Researcher: This site on a Microbacteriaceae tail assembly chaperone mixes greasy side chains with exposed loop backbone. How can a helical minibinder cover the former while giving the latter hydrogen-bond partners?

Target: MTTANLVGRNLVLNIDGLEEPFIIVPLAGRRGQALTATFLNIAMGAISPMSMDDALAEAAGPGMYDRVRDELTLHEGESVLLAAFYWQTVLGMDGVNAYLNAGEGLAGAKKALELLILALGISPTQTAPSGVLESLIPKLAPTPPTGRATTTLDKLPAAKRSQPRKPKTGKPAA

Starting binder: SEEERRQLDESFPRLLRLARGRFERTGSEADREFYEEVRRSYERSRESDPEEGKRIYHEAFNAFLDHLLSQ

Co-folded model of the target and the binder:
Amino acid sequence: MTTANLVGRNLVLNIDGLEEPFIIVPLAGRRGQALTATFLNIAMGAISPMSMDDALAEAAGPGMYDRVRDELTLHEGESVLLAAFYWQTVLGMDGVNAYLNAGEGLAGAKKALELLILALGISPTQTAPSGVLESLIPKLAPTPPTGRATTTLDKLPAAKRSQPRKPKTGKPAA
Amino acid sequence: SEEERRQLDESFPRLLRLARGRFERTGSEADREFYEEVRRSYERSRESDPEEGKRIYHEAFNAFLDHLLSQ
Repeated sequence: MTTANLVGRNLVLNIDGLEEPFIIVPLAGRRGQALTATFLNIAMGAISPMSMDDALAEAAGPGMYDRVRDELTLHEGESVLLAAFYWQTVLGMDGVNAYLNAGEGLAGAKKALELLILALGISPTQTAPSGVLESLIPKLAPTPPTGRATTTLDKLPAAKRSQPRKPKTGKPAA
Repeated sequence: SEEERRQLDESFPRLLRLARGRFERTGSEADREFYEEVRRSYERSRESDPEEGKRIYHEAFNAFLDHLLSQ
């Protein structure tokens, strides 16, 4: 279970059973706006200025992103990275709370998106085509190994999936 | 490329629907004028090569967010 608190200007995320919190430093507003654009474009199935994984990495910060990926389970990491991401957008702490209080995962992501739609004053019927909400989340849970996903520009946004262990590297590039 | 053009032709109308939906909900002159501006950006994007069109799209999207957050 992930809990969230504000300490000064930072978001502090705690996971039950871990003593060391994850500390998220706020991005400049211009970057938060870019992450908001990413959130909404991905939710619409439109061209996103960045991949979801790159957005998660920017939102957490590179050191904290790597720590999440190296030290947490997929489930724990998903919760930390998405909470940090929603916090950096226009949603702020309301987005984090909407995500965590709805039970995280897909249910939490749906609540965060509903809150974004409301905060921006746009019509829900204009932003949520069928199946788009799952593209925000399902790829983080049972995802293929995510290592340094920025090395190739294959279809990272929303498309990926589960993997037990990393087997090898024989993937065709092209 | 042609794929980028197709992606633009799918994405820009979604942005247009967002801007129109906001105008329909609020009825404000500012939202109407902004929707018209997004429409003009879409036309410019179609008249441009795909790289420039993509830049126009992202600029229009950022302007939309600025508009929403300033209201």

Modeller: Chiefly through its first and third helices. The structures and binding effects here are all computed, so they may be mistaken.

Researcher: Take the binder mutation Q7L. In helix 1, Q7 rests against target I47.

Modeller: It is predicted to be strongly deleterious, leaving no reliable pose. Leucine might seem a good match for isoleucine, but this position may need a polar tip.

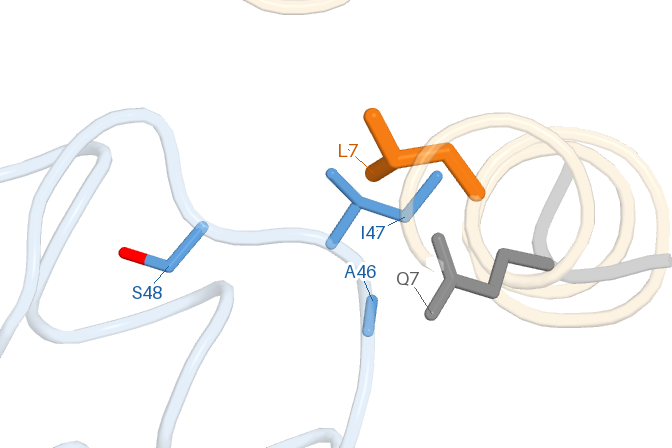
Q7L overlaid near target A46, I47 and S48, with the old side chain gray, the new orange and the target blue. In every panel, a dashed line is a polar contact in that particular model; the text counts only contacts that most of the models share.

Researcher: And P50V? This helix 3 proline makes no lasting target contact.

Modeller: The prediction is severely deleterious, with the binder's placement uncertain. Contacts don't explain it, though proline may help start the helix.

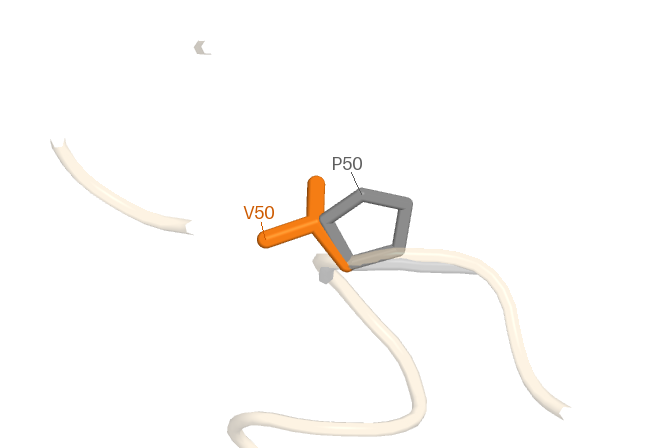
P50V overlaid, with no target residue nearby.

Researcher: What about L8E+F61Q? L8 touches target I47, while F61, in helix 3, covers target A37, L40, N41 and M44.

Modeller: That design is predicted to be highly deleterious, and no convincing complex forms. Burying polar groups against greasy surfaces is probably costly, but either mutation could be responsible.

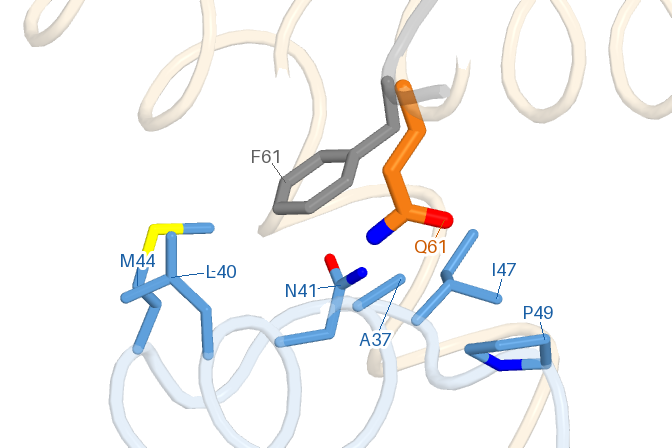
F61Q overlaid near target A37, L40, N41 and M44.

Researcher: L69A shortens a helix 3 residue that meets target V90.

Modeller: A large deleterious effect is predicted, without a dependable pose. Alanine may offer too little nonpolar surface at the helix's end.

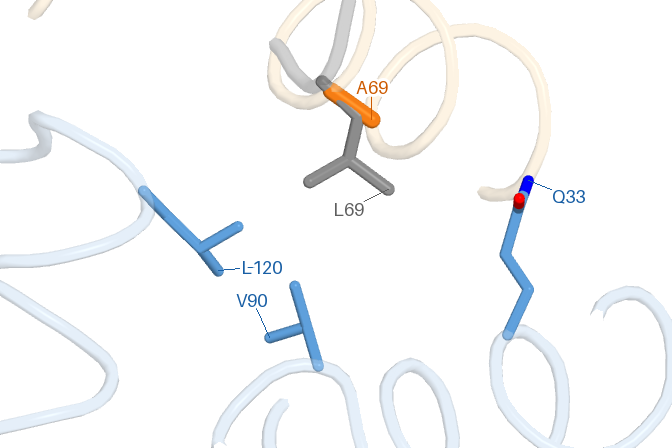
L69A overlaid near target Q33, V90 and L120.

Researcher: How about Q7F+R17Y, in helix 1? Q7 contacts target I47, and R17 grazes target Q126.

Modeller: The pair is predicted to be very deleterious, and the docking is unresolved. Losing the glutamine again may matter, although the tyrosine's effect cannot be separated.

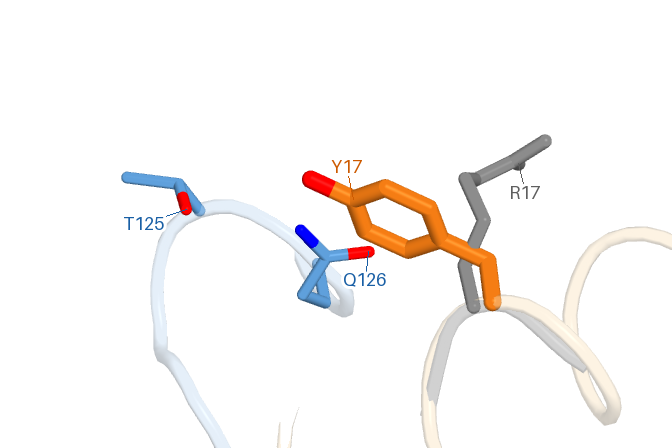
R17Y overlaid near target T125 and Q126.

Researcher: Consider F61N+L65F. F61 covers the patch around target L40, and L65 lies against target Q33, T36, A37 and L120.

Modeller: This is predicted to be strongly deleterious, with no settled binding mode. Asparagine may be too small and polar, or the new ring too bulky.

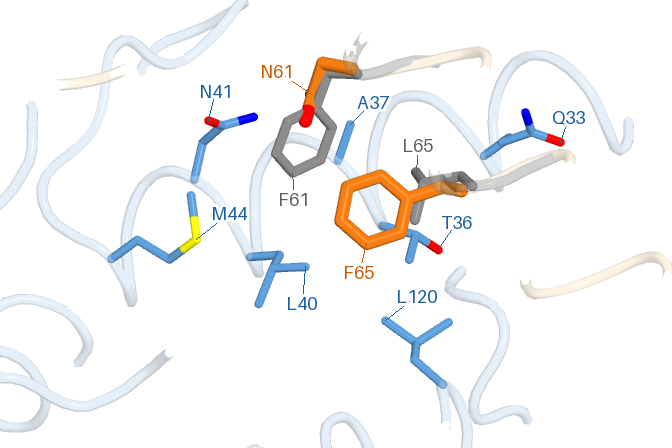
F61N+L65F overlaid near target Q33, T36, A37, L40, M44 and L120.

Researcher: What does V38I do? V38 sits in helix 2, without steady target contact.

Modeller: It is predicted to be beneficial and becomes the current lead. I38 stays off the target too, and binder L69 loses its contact with target V90. The interface doesn't explain the gain; the extra carbon may improve packing within the binder.

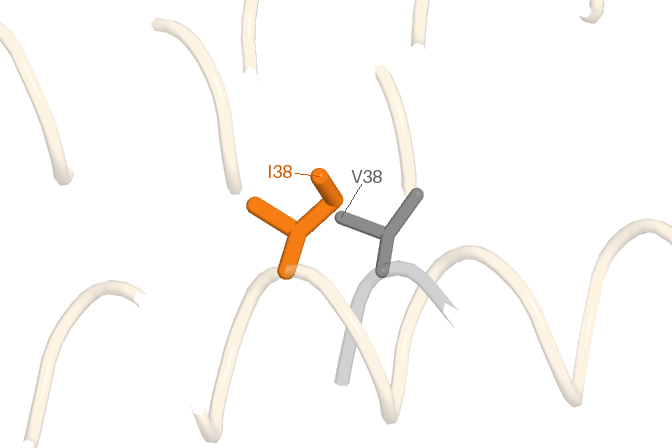
V38I, with no target residue nearby.

Researcher: With that in place, what about F61Y, on the ring covering target A37, L40, N41 and M44?

Modeller: The predicted effect is severely deleterious, and no trustworthy pose remains. Only a hydroxyl is added, so the patch probably rejects its polarity or extra length.

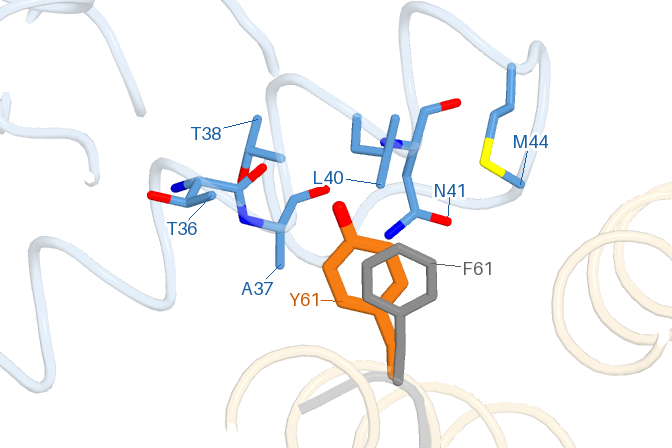
F61Y overlaid near target A37, L40, N41 and M44.

Researcher: And E4Q+R14I+R17A+F61Y? E4 has no stable contact, R17 brushes target Q126, and F61 covers its patch. R14, in helix 1, touches target M44 and hydrogen-bonds to the backbone of target M44 and G45.

Modeller: Together they are predicted to be highly deleterious, leaving the placement unclear. F61Y could account for that alone, though isoleucine also cannot make arginine's side-chain hydrogen bonds.

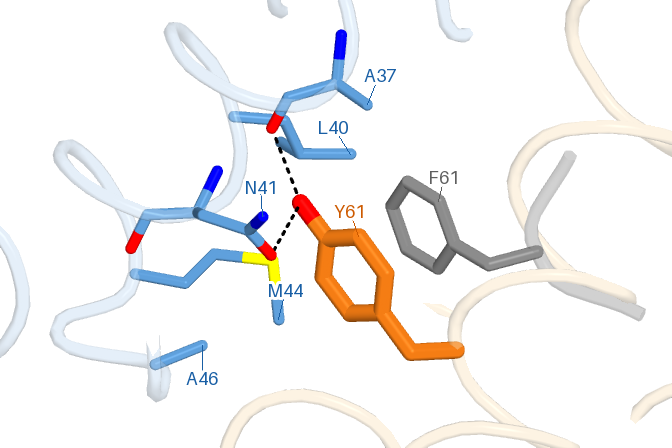
F61Y near target A37, L40, N41, M44 and A46.

Researcher: What of R14K+L68V? R14 bonds to that same backbone, and L68, in helix 3, touches target L120.

Modeller: This design is predicted to be strongly beneficial and becomes the current lead. K14 keeps both backbone bonds and the packing on target M44, V68 still meets target L120, and binder L69 regains target V90. Smaller side chains with similar chemistry may seat the helices better, but neither mutation can be credited alone.

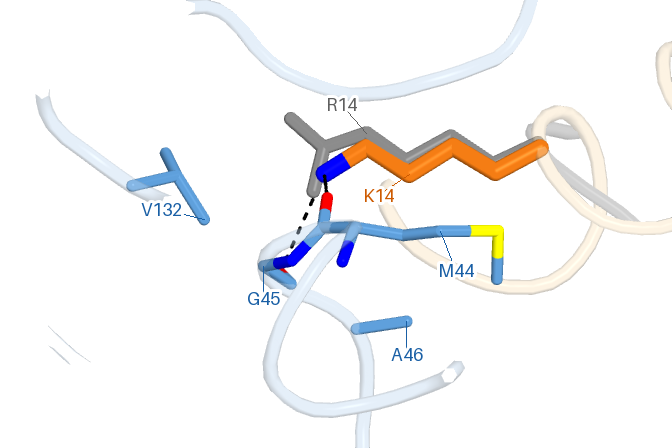
R14K near target M44, G45, A46 and V132.

Researcher: Take R17K+L18N+Y57N+V68A. R17 skims target Q126, and L18 lies against target M44 and I122. Y57, in helix 3, hydrogen-bonds to target N41 and touches it and target I47. V68 meets target L120.

Modeller: The combination is predicted to be very deleterious, with no credible pose. Trimming three packing side chains probably strips away too much nonpolar contact.

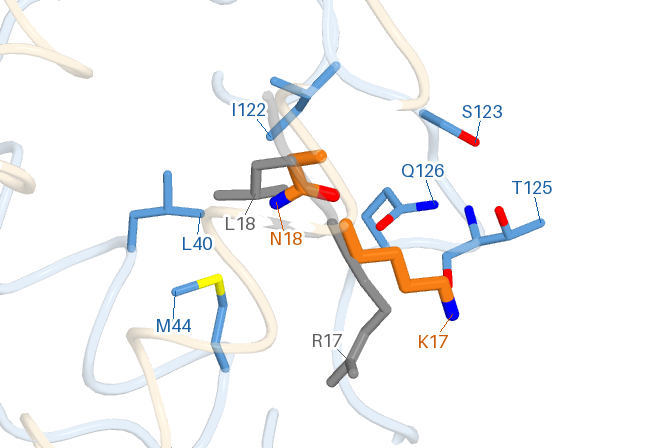
R17K and L18N overlaid near target L40, M44, I122 and Q126.

Researcher: How does Q7R+F23L fare? Q7 rests on target I47, while F23, also in helix 1, has no regular target contact.

Modeller: It is predicted to be deleterious. R7 still touches target I47 and L23 stays off the target, so contacts give no clear reason. Arginine's charge may fit poorly, or the binder may miss its phenylalanine.

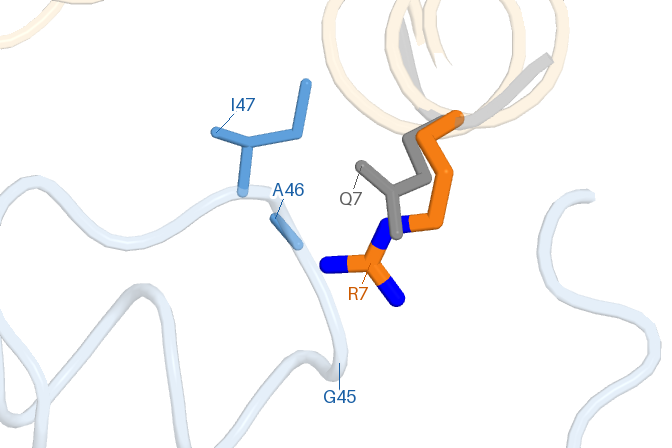
Q7R overlaid near target G45, A46 and I47.

Researcher: And R25H? In helix 1, R25 hydrogen-bonds to the backbone of target G121 and lies against target I122 and S123.

Modeller: The prediction is strongly deleterious. H25 touches target G121 and S123, but the hydrogen bond is gone. Histidine probably lacks the reach to make it.

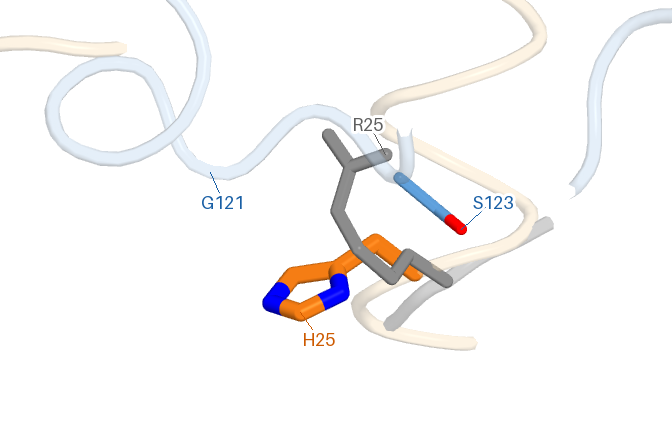
R25H overlaid near target G121 and S123.

Researcher: Consider Y35L+Y42G+F61M+D66E. Neither helix 2 tyrosine steadily touches the target. F61 covers target A37, L40, N41 and M44, and D66, in helix 3, hydrogen-bonds to target Q33.

Modeller: The set is predicted to be beneficial and becomes the current lead. M61 packs against target A37 and L40, E66 only grazes target Q33, and L35 and G42 stay off the interface. Binder Q7 gains a hydrogen bond to the backbone of target G45, while binder S11 stops packing against target I47. Flexible, nonpolar methionine may suit a patch where polar replacements fared badly, but no single mutation's contribution is isolated.

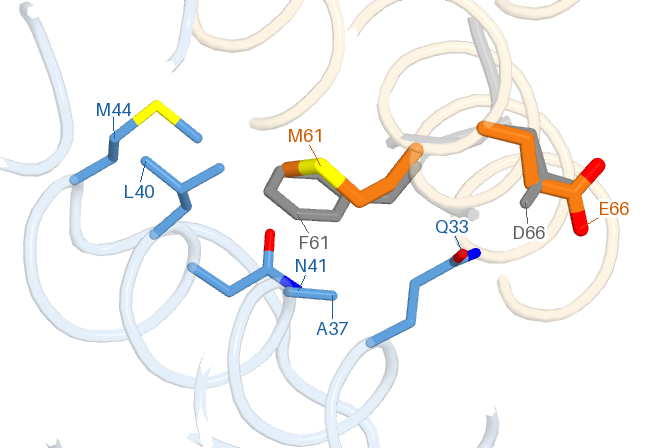
F61M and D66E overlaid near target Q33, A37, L40, N41 and M44.

Researcher: What about S45A? Binder S45, in helix 2, has no persistent target contact.

Modeller: It is predicted to be neutral, so the current lead stands. The alanine also stays off the target. Binder Q7 loses its contacts with target G45 and I47, and binder R25 its bond to target G121, suggesting these can shift at little cost.

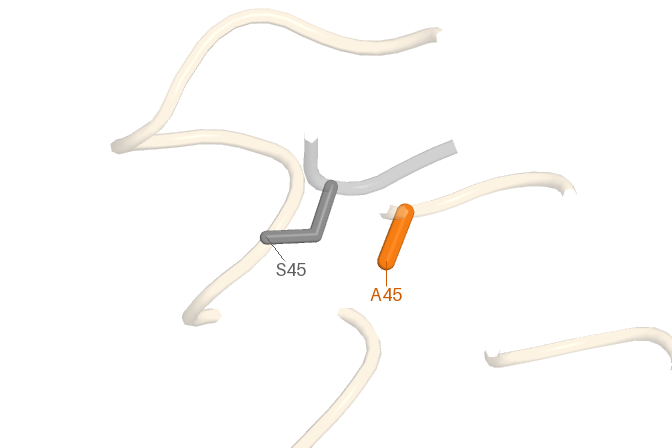
S45A, with no target residue nearby.

Researcher: And S45A+E47Q? Binder E47 is likewise in helix 2, and neither residue holds a target contact.

Modeller: Again the predicted effect is neutral, and neither mutation is kept. Both replacements remain off the interface, and binder Q7 loses the same contacts. The charge on binder E47 seems to matter little.

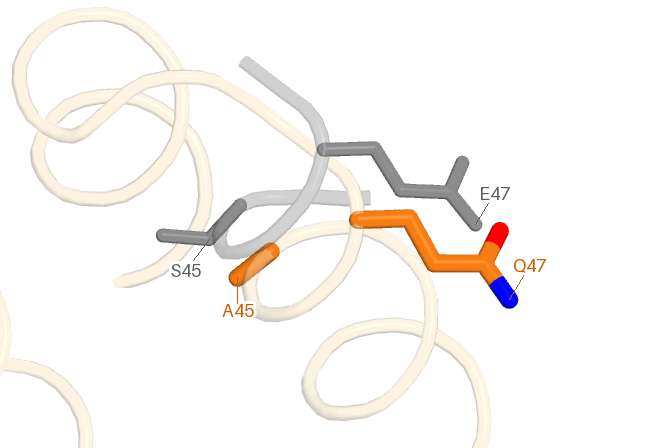
S45A+E47Q, with no target residue nearby.

Researcher: Which design is best overall?

Modeller: The one carrying R14K+Y35L+V38I+Y42G+F61M+D66E+L68V. Its modelled interface is confident, and it is predicted to be a large improvement on the start.

Final binder: SEEERRQLDESFPKLLRLARGRFERTGSEADREFLEEIRRSGERSRESDPEEGKRIYHEAMNAFLEHVLSQ

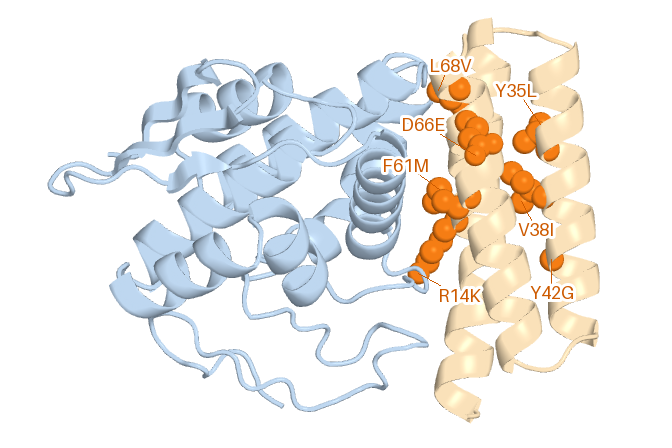
The final complex, with the target pale blue, the binder pale orange and mutated side chains as orange spheres.

Researcher: So what does this target want from a binder?

Modeller: The predictions favor nonpolar packing edged by hydrogen bonds. In binder helix 3, that means methionine or phenylalanine at 61 against target A37 and L40, L65 and V68 against target L120, and leucine at 69. In helix 1, L8 meets target I47, and L18 covers target L40, M44 and I122.

Around these, they favor long donors that reach the target's backbone: lysine or arginine at binder position 14 for target M44 and G45, and arginine at 25 for target G121. Binder Q7 and S11 also bond to the loop around target I47, and binder Y57 to target N41.

They disfavor polar groups at binder position 61, even a single hydroxyl, along with leucine at 7, histidine at 25 and alanine at 69. Away from the interface, they favor isoleucine at 38 and keeping proline at 50, probably for the binder's own fold.